The site on this archaeal DUF4382 domain-containing protein poses a problem of mixed chemistry. Its strands and loops set hydrophobic side chains among polar and charged ones, and an antibody Fv must cover them while compensating any polar group it strips of water. All structures and outcomes here are computed; none comes from an assay.

Target sequence: MRPENVTLTSLVMNISSVRVHRTGALNLTGEWITLNDTPRTLDIFQLNSITQLSSRSLPEGTINVVRIDVASVTANGSVNLIVPPGHLQAEPNAQVIGGMTTSIVVMPHVVCTGNGKFLLTPDLTASSMTSKD

Starting Fv, numbered sequentially along each chain: VH: DVQLQESGPSLVKPSQTLSLTCSVTGDARRIFRLSWIRKFPGNRLEYMGYVETDGEKLYNPSLKSRISITRDTSKNQYYLDLNSVTTEDTATYYCANYRFNYWGQGTLVTVSA VL: DIVLTQSPATLSVTPGNSVSLSCRASQSVDYYLHWYQQKSHESPRLLIKFAVVRESGIPSRFSGSGSGTDFTLSINSVETEDFGMYFCQQRATEPYTFGGGTKLEIK

Modelled complex:
């Protein structure tokens, strides 16, 4: 159910970094890898296509977490939204395979709250695909 | 899917350390934050704290001097240690994931002499 | 700590009727308020996340509303399996806290 009487015209995220967690095959031992720590500003309401946040060569393994660290979120140019954990996160369970490219697409969730206001939830959805280089 | 299960002693004496295990079965890779929650007699719930895959921990300040939450990545197990227990620590203890949509069945721990 | 006050403590209802359960926060939690159901001898079950978003697999008769400090869980046409305890939880400010619960029982 989405709002119809108060229109969202922009949702600007100030992204401070993109990180992933890669795990080994037999246990939860792994590492956080920073894919990009250059600050970036995106208006996710104005995106017309998939926008690339980062691309990097990684060791083979499983990407079990994608985390987008967020400095601030502003709706309609003026309303600051709180993201208490300081990040948005998805659990794609994506495989990194030698000689192949794994793409992970994340989708933020904006929810209408009934008072003409919007919430950006900290949960992302993710999908992944693997293709030859 | 992921399944969580708490285990440990059902009876602990005052002044001892309460030690519980949360075992993860199924796709354990989906667990990246494990929280402990307890429910007292009378239906009061208390968030105790968490540990994450990056080693980050957070403890409820009311328990900070007594609580330790740790993990063993080789066994897909998470641990709760609560020191110096009193009868007021009698509760059903749960573990839960980051989104709180997977919970263990709970284990009742009674603290009595 | 943010105190969540749930009312009423007990709510008696005939199956088929609709009910509303209240959760009031001592300070604003924006939309970071979640609702759980707990039946006897069961673990809590997440119903509503972020005040208004139904968790996957939860029947459409459950809905949430509110923001800031005043929140409502609504159950349209209560069914017999709905009886039990209902808790709200805030995750806006650490430590996370829970309300004292509302018992939904058959009238």
């Amino acid at each position: 159910m989405r709002p119809e009487n108060v229109t969202l015209t922009s949702l600007v995220m100030n992204i401070s970094s993109v990180r992933v967690h890669r795990t080994g095959a037999l246990n939860l031992t792994g590492e956080w890898i920073t894919l990009n720590d250059t600050p970036r500003t995106l208006d996710i309401f104005q995106l017309n296509s998939i926008t690339q946040l980062s691309s990097r060569s990684l060791p083979e393994g499983t990407i079990n977490v994608v985390r987008i660290d967020v400095a601030s979120v502003t709706a309609n140019g003026s309303v600051n939204l709180i993201v208490p954990p300081g990040h948005l996160q998805a659990e794609p369970n994506a495989q990194v395979i030698g000689g192949m490219t794994t793409s992970i697409v994340v989708m933020p969730h904006v929810v209408c709250t009934g008072n003409g206001k919007f919430l950006l939830t900290p949960d992302l959805t993710a999908s992944s695909m693997t293709s030859k280089d | 899917d992921v399944q969580l299960q708490e285990s440990g002693p059902s009876l602990v004496k005052p002044s001892q350390t309460l030690s519980l295990t949360c075992s993860v079965t199924g796709d354990a890779r989906r667990i990246f934050r494990l929280s402990w929650i307890r429910k007292f007699p009378g239906n009061r719930l208390e968030y105790m704290g968490y540990v994450e895959t990056d080693g980050e921990k957070l403890y409820n300040p009311s328990l900070k001097s007594r609580i330790s939450i740790t993990r063993d990545t080789s066994k897909n197990q998470y641990y709760l240690d609560l020191n110096s227990v009193t009868t007021e620590d009698t509760a059903t203890y749960y573990c839960a994931n980051y989104r709180f949509n997977y919970w263990g069945q709970g284990t009742l721990v009674t603290v009595s002499a | 700590d943010i105190v969540l006050t749930q009312s009423p403590a007990t709510l008696s209802v005939t199956p088929g009727n609709s009910v509303s359960l209240s959760c009031r926060a001592s300070q604003s939690v924006d939309y970071y308020l979640h609702w759980y159901q707990q039946k006897s001898h069961e673990s809590p079950r997440l119903l509503i996340k972020f005040a208004v978003v139904r968790e996957s697999g939860i029947p459409s008769r459950f809905s949430g509303s509110g923001s800031g400090t005043d929140f409502t869980l609504s159950i349209n046409s209560v069914e017999t399996e709905d009886f039990g305890m209902y808790f709200c939880q805030q995750r806006a400010t650490e430590p996370y806290t829970f309300g004292g619960g509302t018992k939904l029982e058959i009238k």

Each round tests swaps against the incumbent, the best design so far.

Round 1 combines heavy-chain p.Glu52Pro in CDR-H2 with light-chain p.Asp30Leu in CDR-L1. The original residues only graze target Arg67 and Ile82, respectively. The pair is flagged as probably looser than the incumbent and is dropped. No reliable pose emerges, so the cause is unclear.

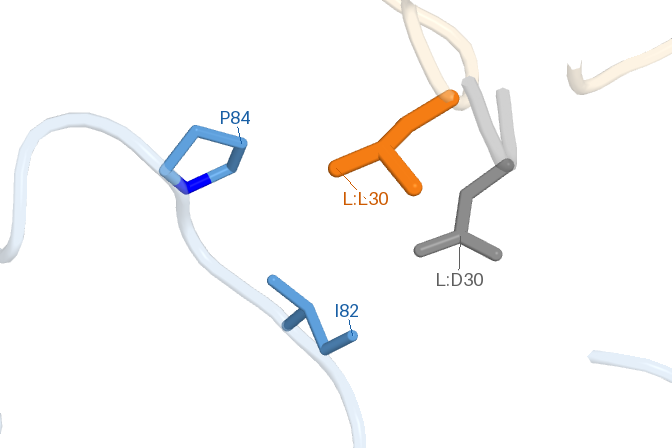
Light-chain p.Asp30Leu near target Ile82 and Pro84, with the old side chain gray, the new one orange and target residues blue. Dashes in these pictures mark polar contacts in a single prediction; the description keeps to bonds found in a majority of the models.

Round 2 tests light-chain p.Tyr31Leu in CDR-L1, where tyrosine lies against target Thr113 and Leu119 and hydrogen-bonds to Thr113. The swap likely favors complex formation by a large margin and enters the incumbent. Leucine keeps both packing partners without the hydrogen bond, and heavy-chain Arg29 loses a backbone bond to target Asn64. A compact aliphatic group may fit this patch better than a phenol ring.

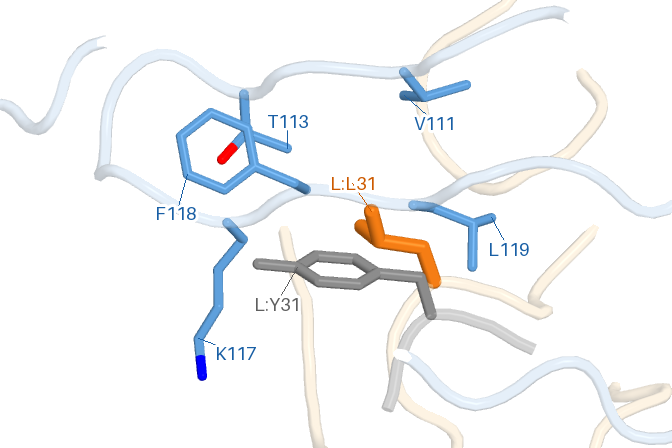
Light-chain p.Tyr31Leu with target Val111, Thr113 and Leu119.

Round 3 pairs heavy-chain p.Tyr98Asn in CDR-H3 with light-chain p.Tyr32Thr in CDR-L1. Tyr98 rests on target Gln89, while Tyr32 covers target Pro84, Leu119 and Pro122 and hydrogen-bonds to the Ile82 backbone. The variant shows much poorer predicted binding and is discarded. Its pose is uncertain. Threonine may be too small for that hydrophobic patch, but the swaps cannot be separated.

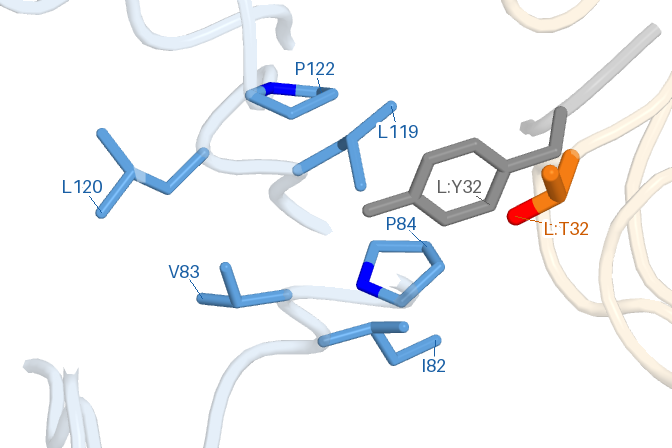
Light-chain p.Tyr32Thr with target Ile82, Pro84, Leu119 and Pro122.

Round 4 makes light-chain p.Phe50Gln in CDR-L2, replacing a ring that spans target Leu119, Thr121, Pro122 and Asp123. Predicted binding goes down sharply, and phenylalanine stays. The variant has no dependable pose, but a flexible polar amide is plausibly a poor substitute for a broad nonpolar face over leucine and proline.

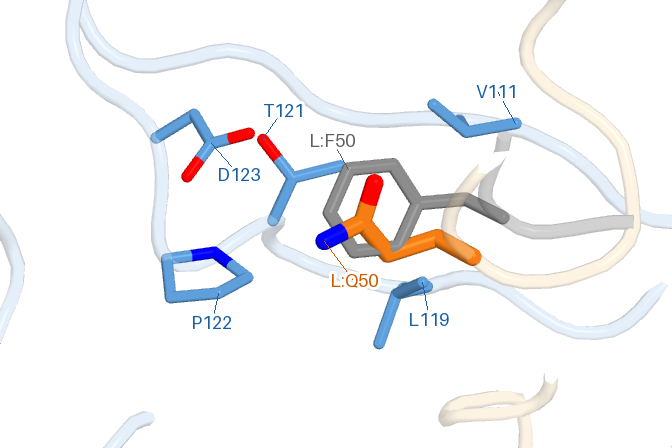
Light-chain p.Phe50Gln with target Leu119, Thr121, Pro122 and Asp123.

Round 5 joins heavy-chain p.Phe32Leu in CDR-H1 to light-chain p.Tyr32Trp. The phenylalanine contacts target Trp32, Val65 and Arg67; the tyrosine holds the Pro84 patch and the Ile82 backbone. For this variant, the predicted strength of binding persists, and the incumbent stands. Leucine retains only Val65, whereas tryptophan trades the hydrogen bond for extra packing against Ile82 and Pro85. The effects may cancel, or both may be small.

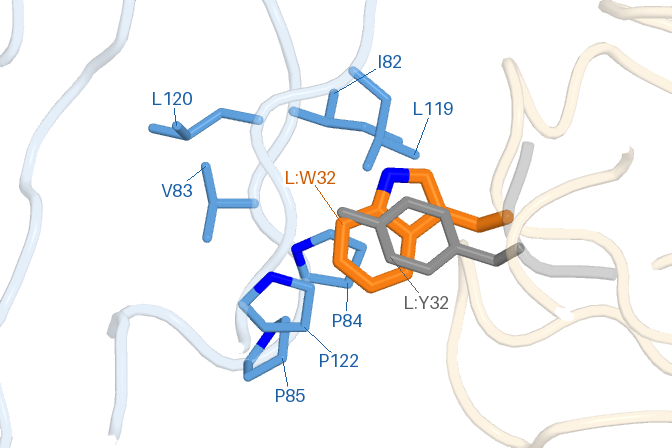
Light-chain p.Tyr32Trp with target Ile82, Pro84, Pro85 and Pro122.

Round 6 introduces heavy-chain p.Phe32Trp and p.Thr53Ser. Phe32 meets target Trp32, Val65 and Arg67, while Thr53 in CDR-H2 brushes target His21 and Asn64. The pair is flagged as probably looser than the incumbent and is set aside. Tryptophan reaches target Gln89 and hydrogen-bonds to Glu91, and serine bonds to His21. However, heavy-chain Arg99 loses its bond to the Gln89 backbone, and light-chain Val53 leaves target Val111. The larger ring may shift the Fv at the expense of existing contacts.

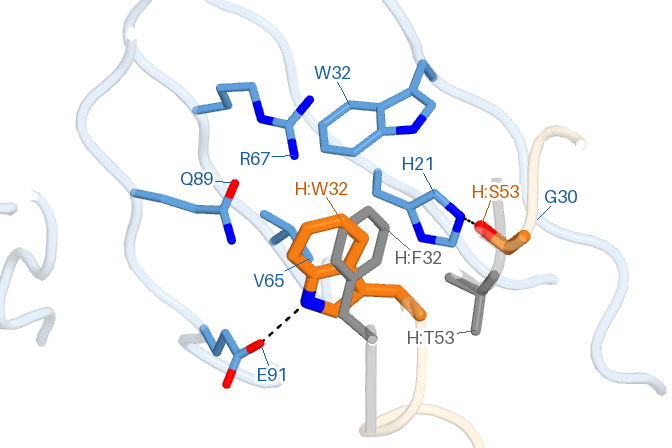
Heavy-chain p.Phe32Trp and p.Thr53Ser with target His21, Trp32, Val65, Gln89 and Glu91.

Round 7 tries heavy-chain p.Thr53Lys, again replacing the threonine that skims target His21 and Asn64. The swap likely leaves complex formation unaffected and is not retained. Lysine makes equally little contact, suggesting that it remains largely in solvent. Nearby, heavy-chain Phe32 exchanges target Arg67 for His21, and heavy-chain Arg33 approaches the like charge of Arg67.

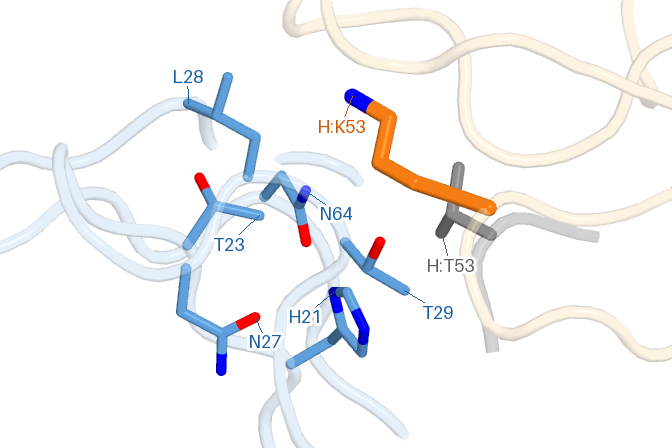
Heavy-chain p.Thr53Lys with target His21 and Asn64.

Round 8 combines heavy-chain p.Arg29Leu in CDR-H1 with light-chain p.Leu31Tyr. Arg29 hydrogen-bonds to target Thr62 and Gln95 and lies along Thr62 and Asn93; Leu31 covers target Thr113 and Leu119. The variant shows poorer predicted binding, so neither swap is kept. Leu29 preserves only the Thr62 packing, and the restored tyrosine packs without its original hydrogen bond. Given round 2, the reversion could explain the decline by itself.

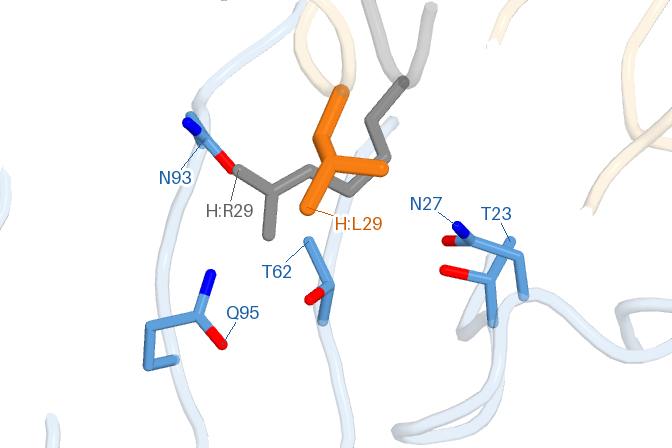
Heavy-chain p.Arg29Leu with target Thr62, Asn93 and Gln95.

Round 9 pairs heavy-chain p.Asp27Asn in CDR-H1 with light-chain p.Tyr32Phe. Asp27 hydrogen-bonds to target Asn93, and Tyr32 bonds to the Ile82 backbone from its seat on the Pro84 patch. Predicted binding stays put, as does the incumbent. Both hydrogen bonds disappear, but phenylalanine preserves the packing and extends it to Ile82. The ring therefore seems to matter more than its hydroxyl.

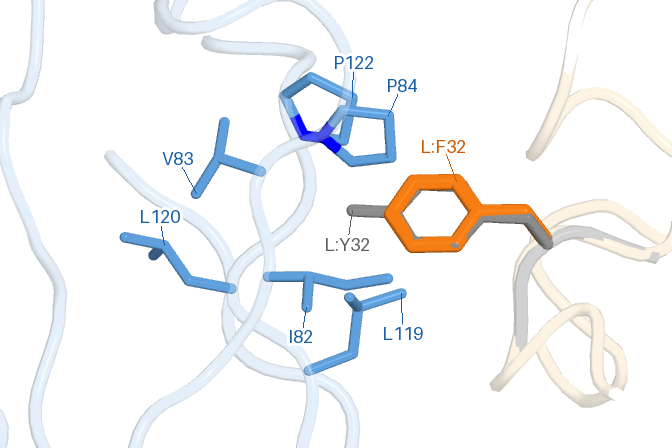
Light-chain p.Tyr32Phe with target Ile82, Pro84, Leu119 and Pro122.

Round 10 brings together heavy-chain p.Arg30Ile in CDR-H1 and p.Tyr98Ser. Arg30 scarcely reaches target Asn93, and Tyr98 leans on target Gln89. For this variant, the predicted strength of binding grows, and it becomes the incumbent. Isoleucine settles against target Thr23, Thr62 and Asn64, and serine hydrogen-bonds to Glu91. Heavy-chain Phe32 gains Gln89 and Glu91, while heavy-chain Asp27 loses its Asn93 bond. Isoleucine may suit the threonine methyl groups, and serine may make room for Phe32, but neither swap is tested alone.

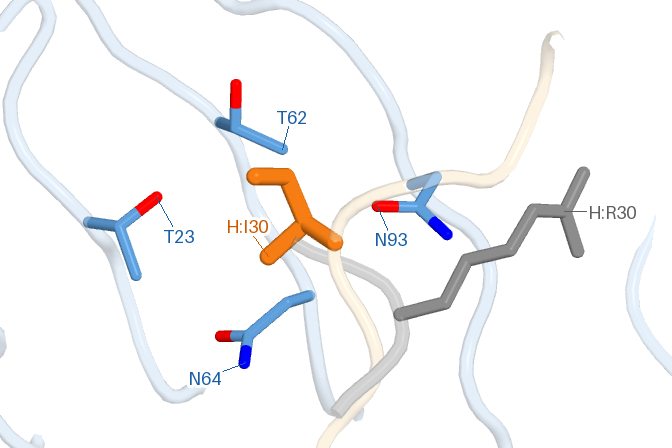
Heavy-chain p.Arg30Ile with target Thr23, Thr62, Asn64 and Asn93.

Round 11 tests heavy-chain p.Ile30Arg with light-chain p.Asp30Ser. Ile30 contacts target Thr23, Thr62 and Asn64, and Asp30 now forms a salt bridge with target Lys117. The pair is flagged as probably looser than the incumbent and is dropped. Arginine only grazes target Glu91 and Asn93, and serine merely brushes Leu119. The lost packing, the lost charge pair or both could be responsible.

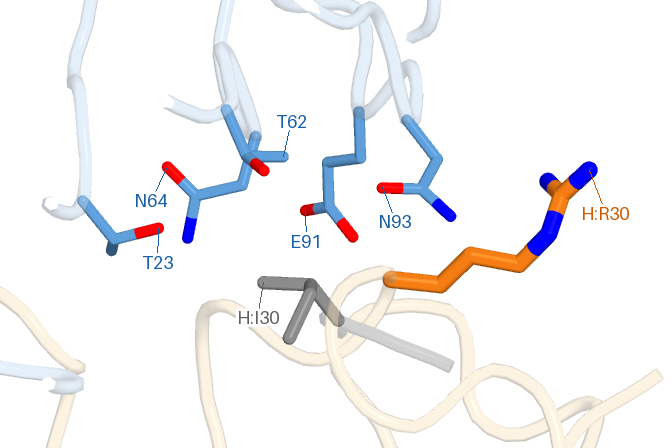
Heavy-chain p.Ile30Arg with target Thr23, Thr62, Asn64, Glu91 and Asn93.

Round 12 makes the adjacent light-chain swaps p.Leu31Val and p.Tyr32His. Leucine covers target Thr113 and Leu119, and tyrosine covers Pro84, Leu119 and Pro122, now without its backbone bond. The combination likely disfavors complex formation and is not carried forward. Valine keeps only Leu119, and histidine only Pro84. A shorter aliphatic group and a smaller, more polar ring apparently leave too much of this surface uncovered.

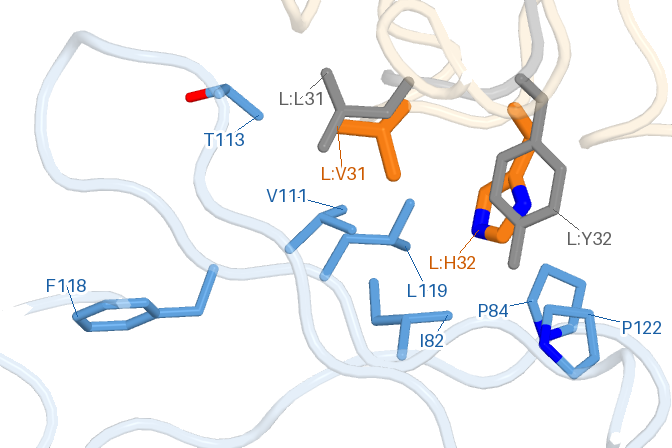
Light-chain p.Leu31Val and p.Tyr32His with target Pro84, Thr113, Leu119 and Pro122.

Round 13 combines heavy-chain p.Asp54Pro in CDR-H2 with light-chain p.Val53Pro in CDR-L2. Asp54 lies against target His21 and Trp32 and hydrogen-bonds to the latter; Val53 touches target Val111. The variant shows better predicted binding and takes over as the incumbent. Both prolines keep their predecessors' packing partners, though the Trp32 bond is lost. Heavy-chain Ala28 gains contact with target Asn93, and heavy-chain Ile31 forms a backbone bond to Asn64. Proline may stiffen the loops or spare the cost of burying a carboxylate beside aromatic rings; each swap's share is unknown.

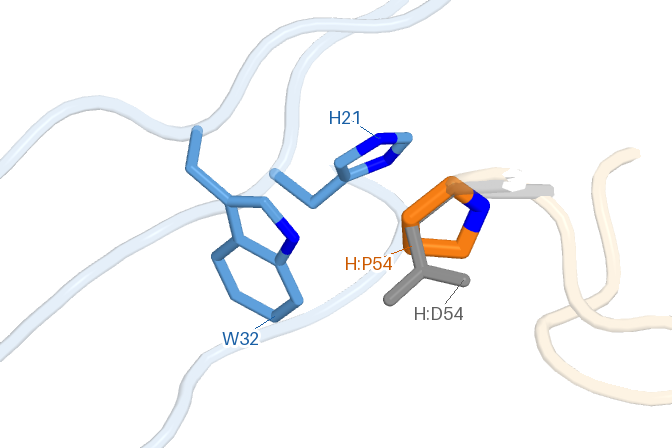
Heavy-chain p.Asp54Pro with target His21 and Trp32.

Round 14 revisits heavy-chain p.Asp27Asn alone, with the aspartate now just skimming target Asn93. Predicted binding goes down, and aspartate stays. Asparagine is equally peripheral, so direct contacts do not explain the result. Heavy-chain Ala28 loses Asn93, and heavy-chain Ile30 loses Thr62 and its backbone bond to Asn93. Aspartate may help position the loop in this background, since round 9 tolerates the swap before Ile30 is present.

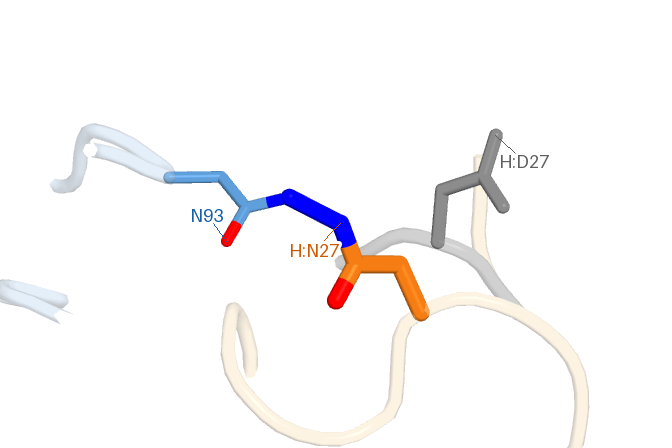
Heavy-chain p.Asp27Asn near target Asn93, with the old binder laid onto the new pose.

The best design overall is the round 13 variant, carrying heavy-chain p.Arg30Ile, p.Asp54Pro and p.Tyr98Ser with light-chain p.Tyr31Leu and p.Val53Pro. It is predicted to bind far better than the starting Fv, with a confidently modelled interface.

Final sequence: VH: DVQLQESGPSLVKPSQTLSLTCSVTGDARIIFRLSWIRKFPGNRLEYMGYVETPGEKLYNPSLKSRISITRDTSKNQYYLDLNSVTTEDTATYYCANSRFNYWGQGTLVTVSA VL: DIVLTQSPATLSVTPGNSVSLSCRASQSVDLYLHWYQQKSHESPRLLIKFAVPRESGIPSRFSGSGSGTDFTLSINSVETEDFGMYFCQQRATEPYTFGGGTKLEIK

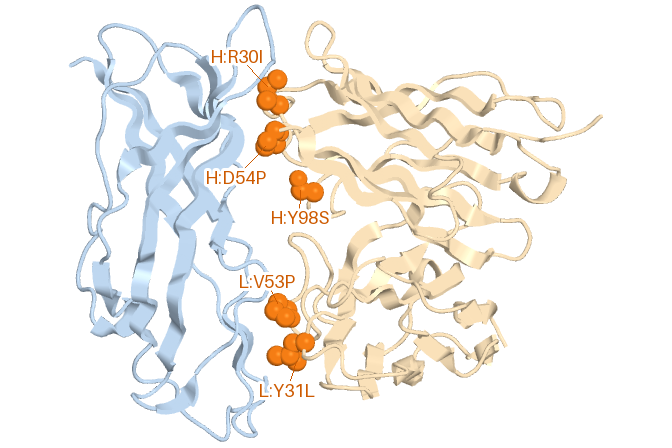
The whole final complex, with the target pale blue, the binder pale orange and side chains that differ from the start as orange spheres.

On the light chain, the predictions favor nonpolar coverage of the target surface formed by Pro84, Val111, Thr113, Leu119 and Pro122. The clearest preferences are leucine over tyrosine at position 31 and phenylalanine over glutamine at 50. Position 32 appears to need a large aromatic ring, with its hydroxyl optional, and proline at 53 is compatible with target Val111.

On the heavy chain, the favored arrangement places Ile30 against target Thr62 and Asn64, Phe32 over Val65, Gln89 and Glu91, and Pro54 against His21 and Trp32. The target's acids receive polar partners: Ser98 hydrogen-bonds to Glu91, and Arg99, never varied, forms a salt bridge with Asp123. Much of this evidence comes from paired swaps.

The predictions argue against small or polar replacements over the hydrophobic patch, and against neutralizing heavy-chain Asp27 once Ile30 is in place. They also caution against pursuing hydrogen bonds for their own sake, since designs that improve here each give one up while keeping or extending close packing at the swapped positions.